The target is a conserved phage C-terminal domain-containing protein from Streptococcus.

Target sequence, possibly a single domain: NTVLELEKVQTNKIDINDTDNNNIKSICQEVITYLNQVTKKNFNKNTASHHKYIKARLKEGYELKDFKHVVNVMAATWMGTDYERYLQPQTLFGNKFDSYLNRSIPKNIRSFASAVDERLGF

Starting minibinder: MKTAAEARREMRRRSRNYRRYMKRNGGRLSKKARRFAKRVYYVMMAKFFEEIQRLEEEEAAAQ

Structure prediction before any mutation:
Amino acid sequence: NTVLELEKVQTNKIDINDTDNNNIKSICQEVITYLNQVTKKNFNKNTASHHKYIKARLKEGYELKDFKHVVNVMAATWMGTDYERYLQPQTLFGNKFDSYLNRSIPKNIRSFASAVDERLGF
Amino acid sequence: MKTAAEARREMRRRSRNYRRYMKRNGGRLSKKARRFAKRVYYVMMAKFFEEIQRLEEEEAAAQ
Repeated sequence: NTVLELEKVQTNKIDINDTDNNNIKSICQEVITYLNQVTKKNFNKNTASHHKYIKARLKEGYELKDFKHVVNVMAATWMGTDYERYLQPQTLFGNKFDSYLNRSIPKNIRSFASAVDERLGF
Repeated sequence: MKTAAEARREMRRRSRNYRRYMKRNGGRLSKKARRFAKRVYYVMMAKFFEEIQRLEEEEAAAQ
């Protein structure tokens, strides 16, 4: 029973620490993977500096869905323009993250996209 | 009326159609036309992601 109790305590501590670390790491990897999928870029999902920006925003209380929203809205804003090169983790998930999070799909393209979507068929 | 799964399937269909459109037509399009098609596509994808997020939240709340 003493051996079983020690094993349980060690398992719980390991599970708790591994779960928290794996969850944080998994979220960081998922955010970078999502950015790559949306923008067709190839950022390394394990780069510590990319994770640093994402971890900082997680510490501030932001969630996975917030990162995905920033990627979506900023890709819609910058892809196909000269600003496409700024779609990178440091820019998107850095100090301006909240500003990007509060943006919406570009208004001047939304009505075009609706009409042209029907015409282009994609 | 649409589920998140249905919206994801439609999003994937539209992504495939965009890739096909650009493969078939991209070499004949001006730089301006290619950039415009790309902008339209990414606005469309952003609208899909918003709709899917909303549907997933609704489906989770109904559980």

All structures and outcomes here were computed, and no binding was measured.

The first step put isoleucine in place of Tyr41, in the binder's second helix, and was predicted to impair binding. The tyrosine had rested against the target's Phe122. Isoleucine found no steady partner, and the binder's neighbouring Val40 also lost touch with Phe122, suggesting that a short, branched side chain could not stand in for the ring.

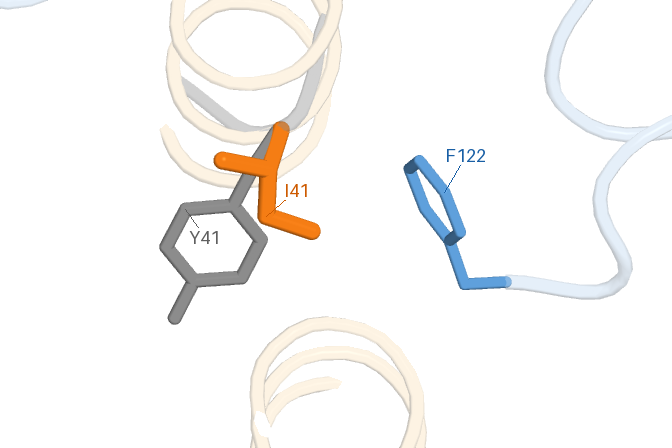
Isoleucine in place of Tyr41 near Phe122, with the old side chain gray, the new one orange and target residues blue. Dashes in these pictures mark polar contacts in a single prediction; the text goes by what most predictions agree on, which may be fewer bonds.

Methionine in place of Lys38, with phenylalanine in place of Met44, was predicted to be deleterious. Met38 lay against the target's Met79 and Gly80 but could not keep lysine's salt bridge to Glu84. Phe44 still touched the target's Phe122, whose backbone lost a hydrogen bond from the binder's Arg14. Either loss could have contributed.

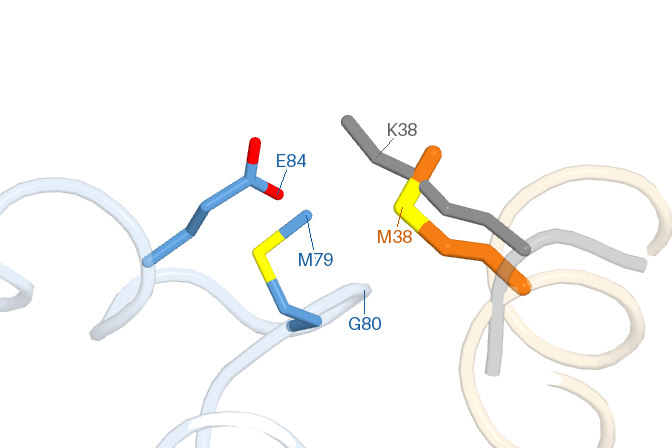
Methionine in place of Lys38, with the target's Met79, Gly80 and Glu84.

Next came glutamate in place of Arg39, leucine in place of Tyr42 and aspartate in place of Glu50, together predicted to be severely damaging. The binder could no longer be placed reliably. On the target, Arg39 had covered Gly80, Thr81 and Ile109, Tyr42 had met Val38, Ala75 and Met79, and Glu50 had touched Ile105. The charge reversal was one suspect among several.

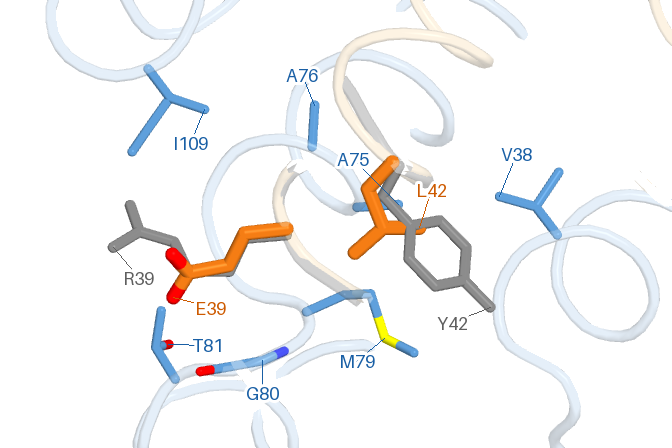
Leucine in place of Tyr42 and glutamate in place of Arg39, overlaid on the earlier pose near the target's Val38, Met79, Gly80 and Thr81.

Tyrosine in place of Arg39, on its own, was predicted to impair binding sharply, again leaving no dependable arrangement. The site beside the target's Gly80 and Thr81 seemed to prefer a long, flexible, positive side chain to a rigid ring.

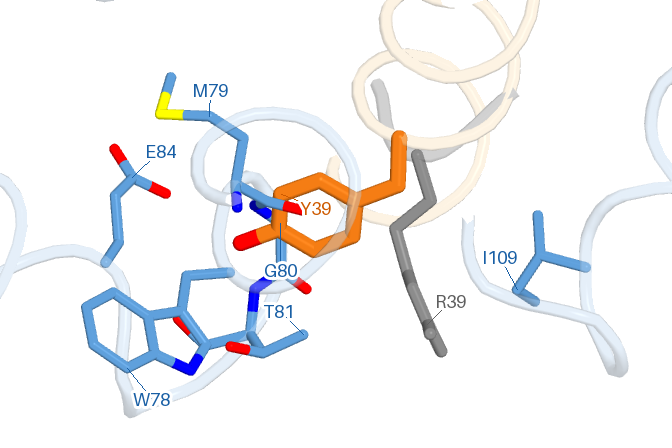
Tyrosine in place of Arg39, overlaid on the earlier pose near the target's Gly80, Thr81 and Ile109.

A step combining tyrosine in place of Phe36 with valine in place of Tyr42 was predicted to be deleterious. Tyr36 extended its contact from the target's Val116 to Phe112 and Leu120. Val42 kept nonpolar contacts but could not hydrogen-bond to the backbone of the target's Val38, as tyrosine had. The binder's Arg14 and Arg35 also lost their salt bridges to Asp117 and Asp82.

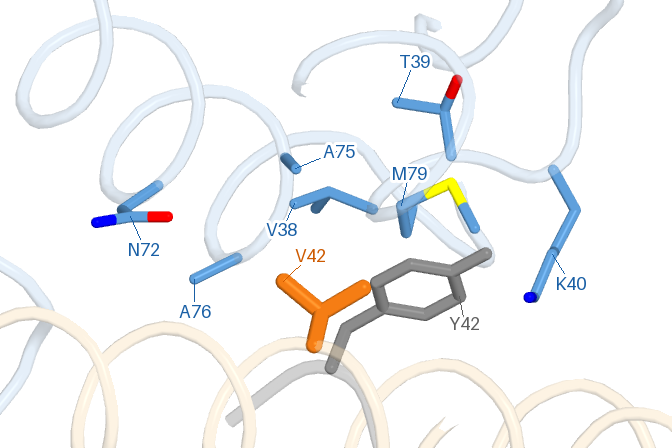
Valine in place of Tyr42, with the target's Val38, Ala75, Ala76 and Met79.

Glutamine in place of Asn17, arginine in place of Lys38 and glutamate in place of Tyr42 were jointly predicted to be highly damaging, and no reliable complex emerged. Asn17 had touched the target's Phe122 and Lys38 had paired with its Glu84, but both substitutions were conservative. The likelier culprit was the charge brought to Tyr42's largely nonpolar site.

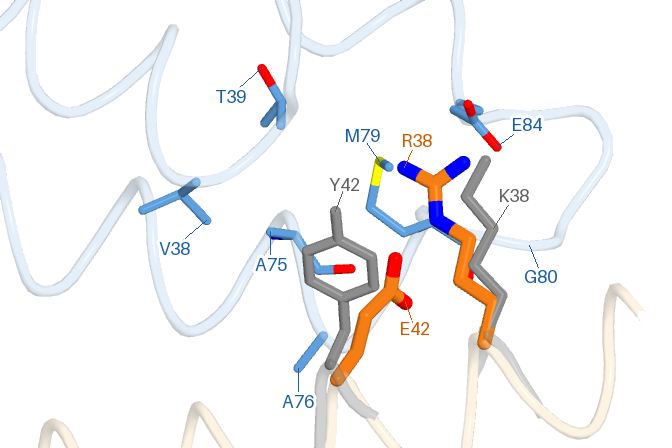
Glutamate in place of Tyr42 and arginine in place of Lys38, overlaid on the earlier pose near the target's Val38, Met79 and Glu84.

Tyrosine in place of Phe36, now alone, was predicted to be beneficial and gave a new working design. The ring moved from the target's Val116 to Phe112, while some packing elsewhere fell away, so the contacts did not clearly explain the gain. The result did point to Val42 as the liability in the earlier pair.

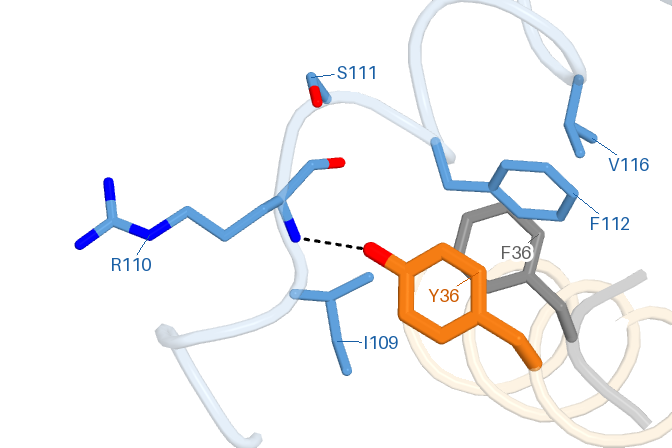
Tyrosine in place of Phe36, with the target's Phe112 and Val116.

Asparagine in place of Arg12, in the first helix, was predicted to be neutral. Neither side chain held a steady contact with the target, and the substitution was not kept.

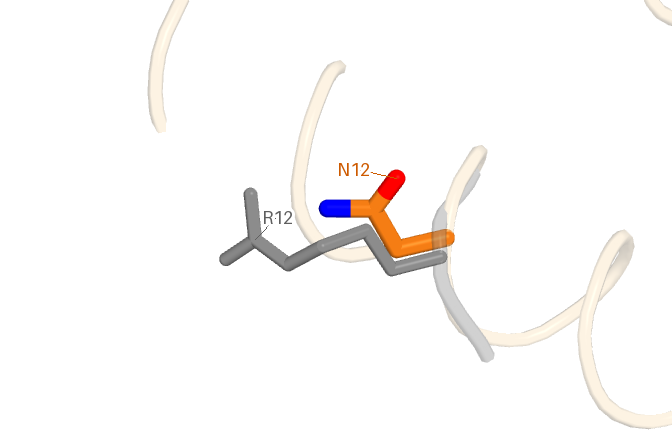
Asparagine in place of Arg12, with no target residue close enough to draw.

Isoleucine in place of Tyr21, alongside threonine in place of Val43, was predicted to be strongly deleterious. Ile21 reached the target's Leu120, where tyrosine had no steady contact in this comparison. Thr43 kept valine's contact with the target's Ile109 but lost Pro106, and the binder's Tyr42 slipped off Val38. A hydroxyl among nonpolar groups may have been costly, though the substitutions were not separated.

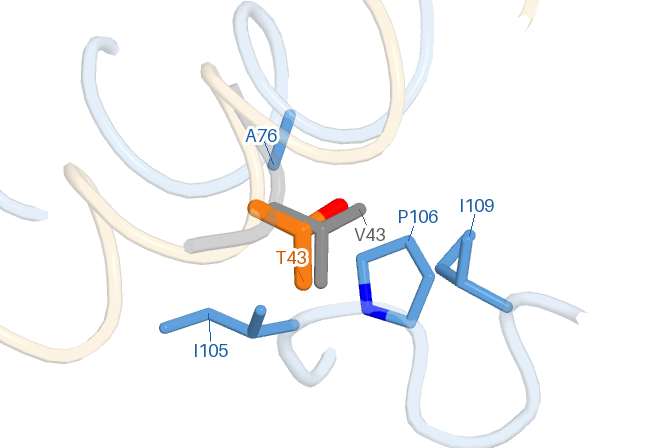
Threonine in place of Val43, with the target's Pro106 and Ile109.

With lysine in place of Ala33, phenylalanine in place of Tyr42 and isoleucine in place of Val43, the binder was predicted to bind less well. Position 33 stayed clear of the target, and Ile43 touched its Ile109 but not Pro106. Phe42 retained only the target's Met79, losing Ala75 and both the packing and the hydrogen bond at Val38, which hinted that tyrosine's hydroxyl helped seat the ring.

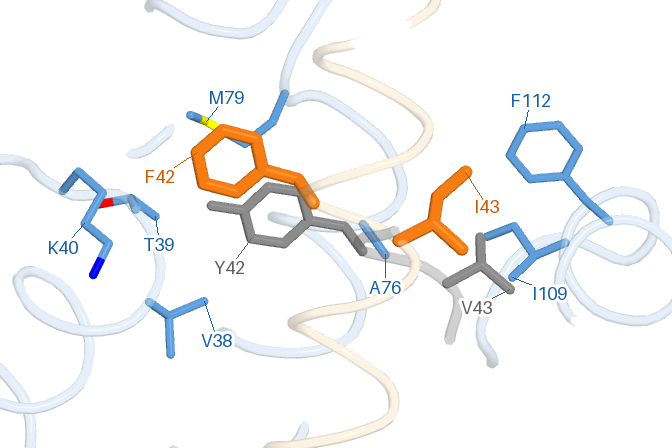
Phenylalanine in place of Tyr42 and isoleucine in place of Val43, with the target's Val38, Met79 and Ile109.

Leucine in place of both Ala33 and Phe49 was predicted to impair binding. Position 33 again made no steady contact, and Leu49 met the target's Asn72 just as phenylalanine had. The smaller side chain may have filled the site less well, but the contacts left the decline unexplained.

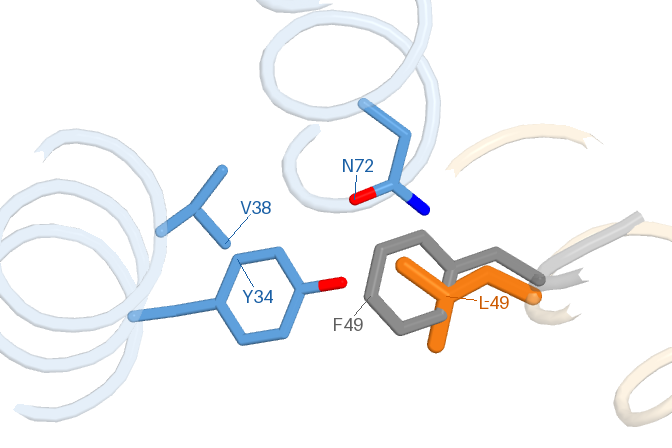
Leucine in place of Phe49, with the target's Tyr34, Val38 and Asn72.

The following step introduced isoleucine in place of Val43, leucine in place of Lys47 and asparagine in place of Gln53. The set was predicted to be advantageous and joined the working design. On the target, Ile43 kept Ile109 and traded Pro106 for Ala113, while Leu47 kept Ile105 and added Arg110. Gln53 had only grazed Lys65, whereas Asn53 hydrogen-bonded to Tyr34. The binder's Arg39 also gained a hydrogen bond to the backbone of Ala76. Tyr42 lost its own to the target's Val38, so that bond appeared dispensable. No single substitution could be credited.

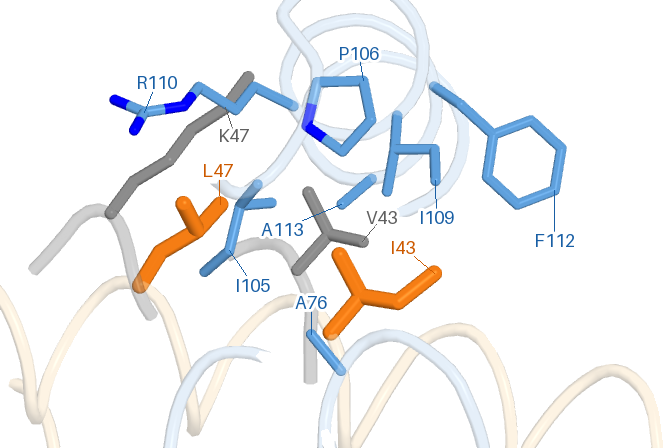
Isoleucine in place of Val43 and leucine in place of Lys47, with the target's Ile105, Ile109, Arg110 and Ala113.

Phenylalanine in place of Tyr21, together with lysine in place of Gly27, was predicted to improve binding, and both were carried forward. Tyr21 had touched the target's Phe122 in this comparison, and the more hydrophobic Phe21 reached Leu120 as well. Position 27 had no steady contact before or after, but replacing flexible glycine may have steadied the first helix.

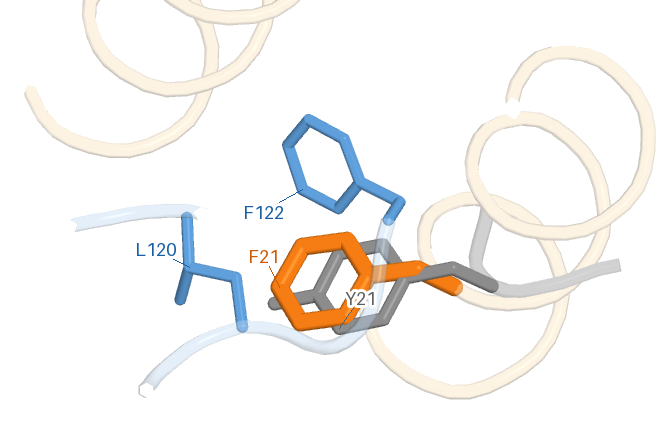
Phenylalanine in place of Tyr21, with the target's Leu120 and Phe122.

Valine in place of Met44 was predicted to be tolerated, without a clear gain, so the working design kept methionine. Valine preserved the contact with the target's Phe122 and added Ala113, suggesting that a smaller nonpolar group sufficed here.

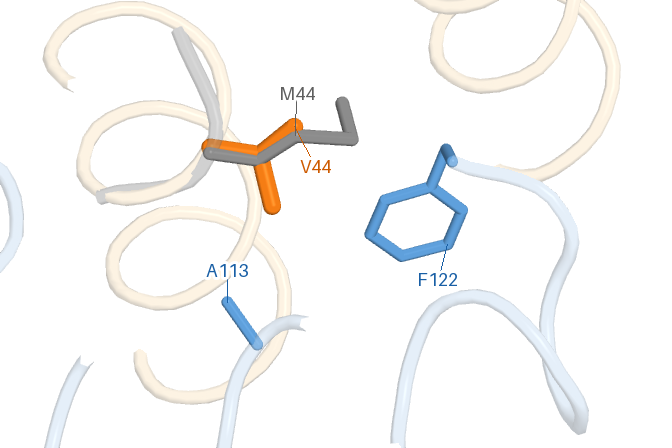
Valine in place of Met44, with the target's Ala113 and Phe122.

Aspartate in place of Tyr42, paired with isoleucine in place of Leu47, was predicted to be severely damaging, leaving the binder's position uncertain. Tyr42 had lain against the target's Met79, and Leu47 against its Ile105. As with glutamate earlier, an acid at position 42 was the more plausible cause, though it was not tested alone.

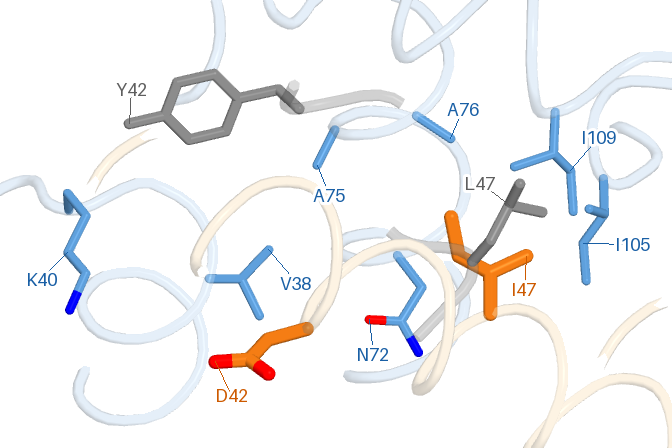
Isoleucine in place of Leu47 and aspartate in place of Tyr42, overlaid on the earlier pose near the target's Val38, Ala75 and Ile105.

Tyrosine in place of Leu47 and aspartate in place of Glu50 were together predicted to impair binding. Tyr47 kept the target's Ile105 and hydrogen-bonded to the backbone of Pro106. Glu50 had hydrogen-bonded to the target's His69 and Asn72, but Asp50 kept only the bond to Asn72, perhaps for lack of reach. The binder's Phe49 also lost contact with Tyr34.

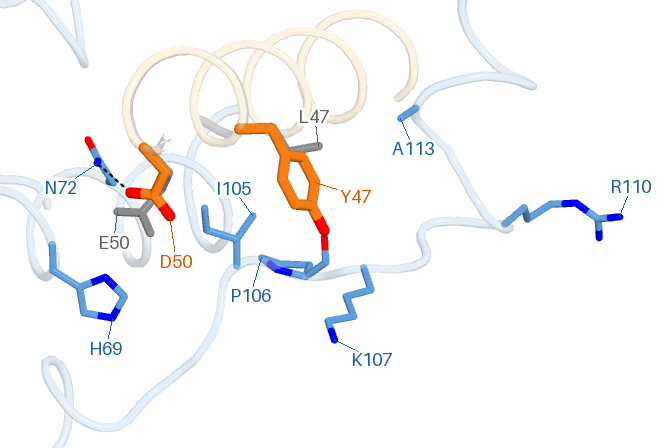
Tyrosine in place of Leu47 and aspartate in place of Glu50, with the target's His69, Asn72, Ile105 and Pro106.

Serine in place of Asn53 was predicted to be strongly deleterious. The hydrogen bond to the target's Tyr34 disappeared, and serine merely brushed Asn72. As this was the only substitution, it suggested that asparagine's longer reach to Tyr34 mattered greatly.

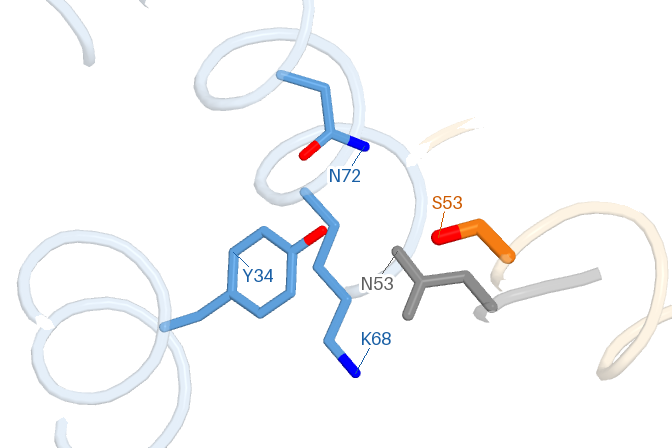
Serine in place of Asn53, with the target's Tyr34 and Asn72.

The best design therefore carried Phe21, Lys27, Tyr36, Ile43, Leu47 and Asn53. It was predicted to bind far better than the starting design, with a confidently modelled interface.

Final sequence: MKTAAEARREMRRRSRNYRRFMKRNGKRLSKKARRYAKRVYYIMMALFFEEINRLEEEEAAAQ

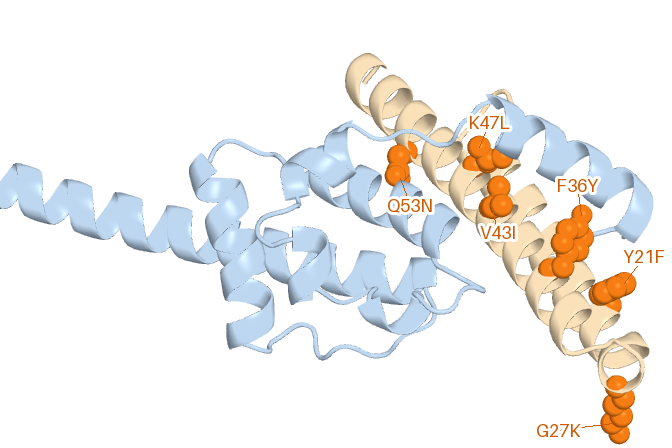
The final complex, with the target pale blue, the binder pale orange and side chains that differ from the start as orange spheres.

For this target, the predictions favor a binder that surrounds the target's Phe122 with aromatic and nonpolar side chains: Tyr18, Phe21, Tyr41 and either methionine or valine at position 44. Along the second helix, they favor Tyr42 against the target's Met79, Ile43 against Ala76, Leu47 against Ile105, and Phe49 against Tyr34, Gln37 and Val38. Tyrosine was also preferred at binder position 36, though it held no steady contact in the final model.

The favored polar contacts pair the binder's Arg14, Arg35 and Lys38 with the target's Asp117, Asp82 and Glu84, respectively. Arg39 hydrogen-bonds to the target's backbone at Ala76 and Met79, Glu50 to His69 and Asn72, and Asn53 to Tyr34.

The clearest things to avoid, each tested alone, are tyrosine at binder position 39, isoleucine at 41 and serine at 53. From combined substitutions, the predictions also disfavor replacing Tyr42, especially with an acid, and more tentatively removing the charge at 38, making 43 polar or shortening Glu50.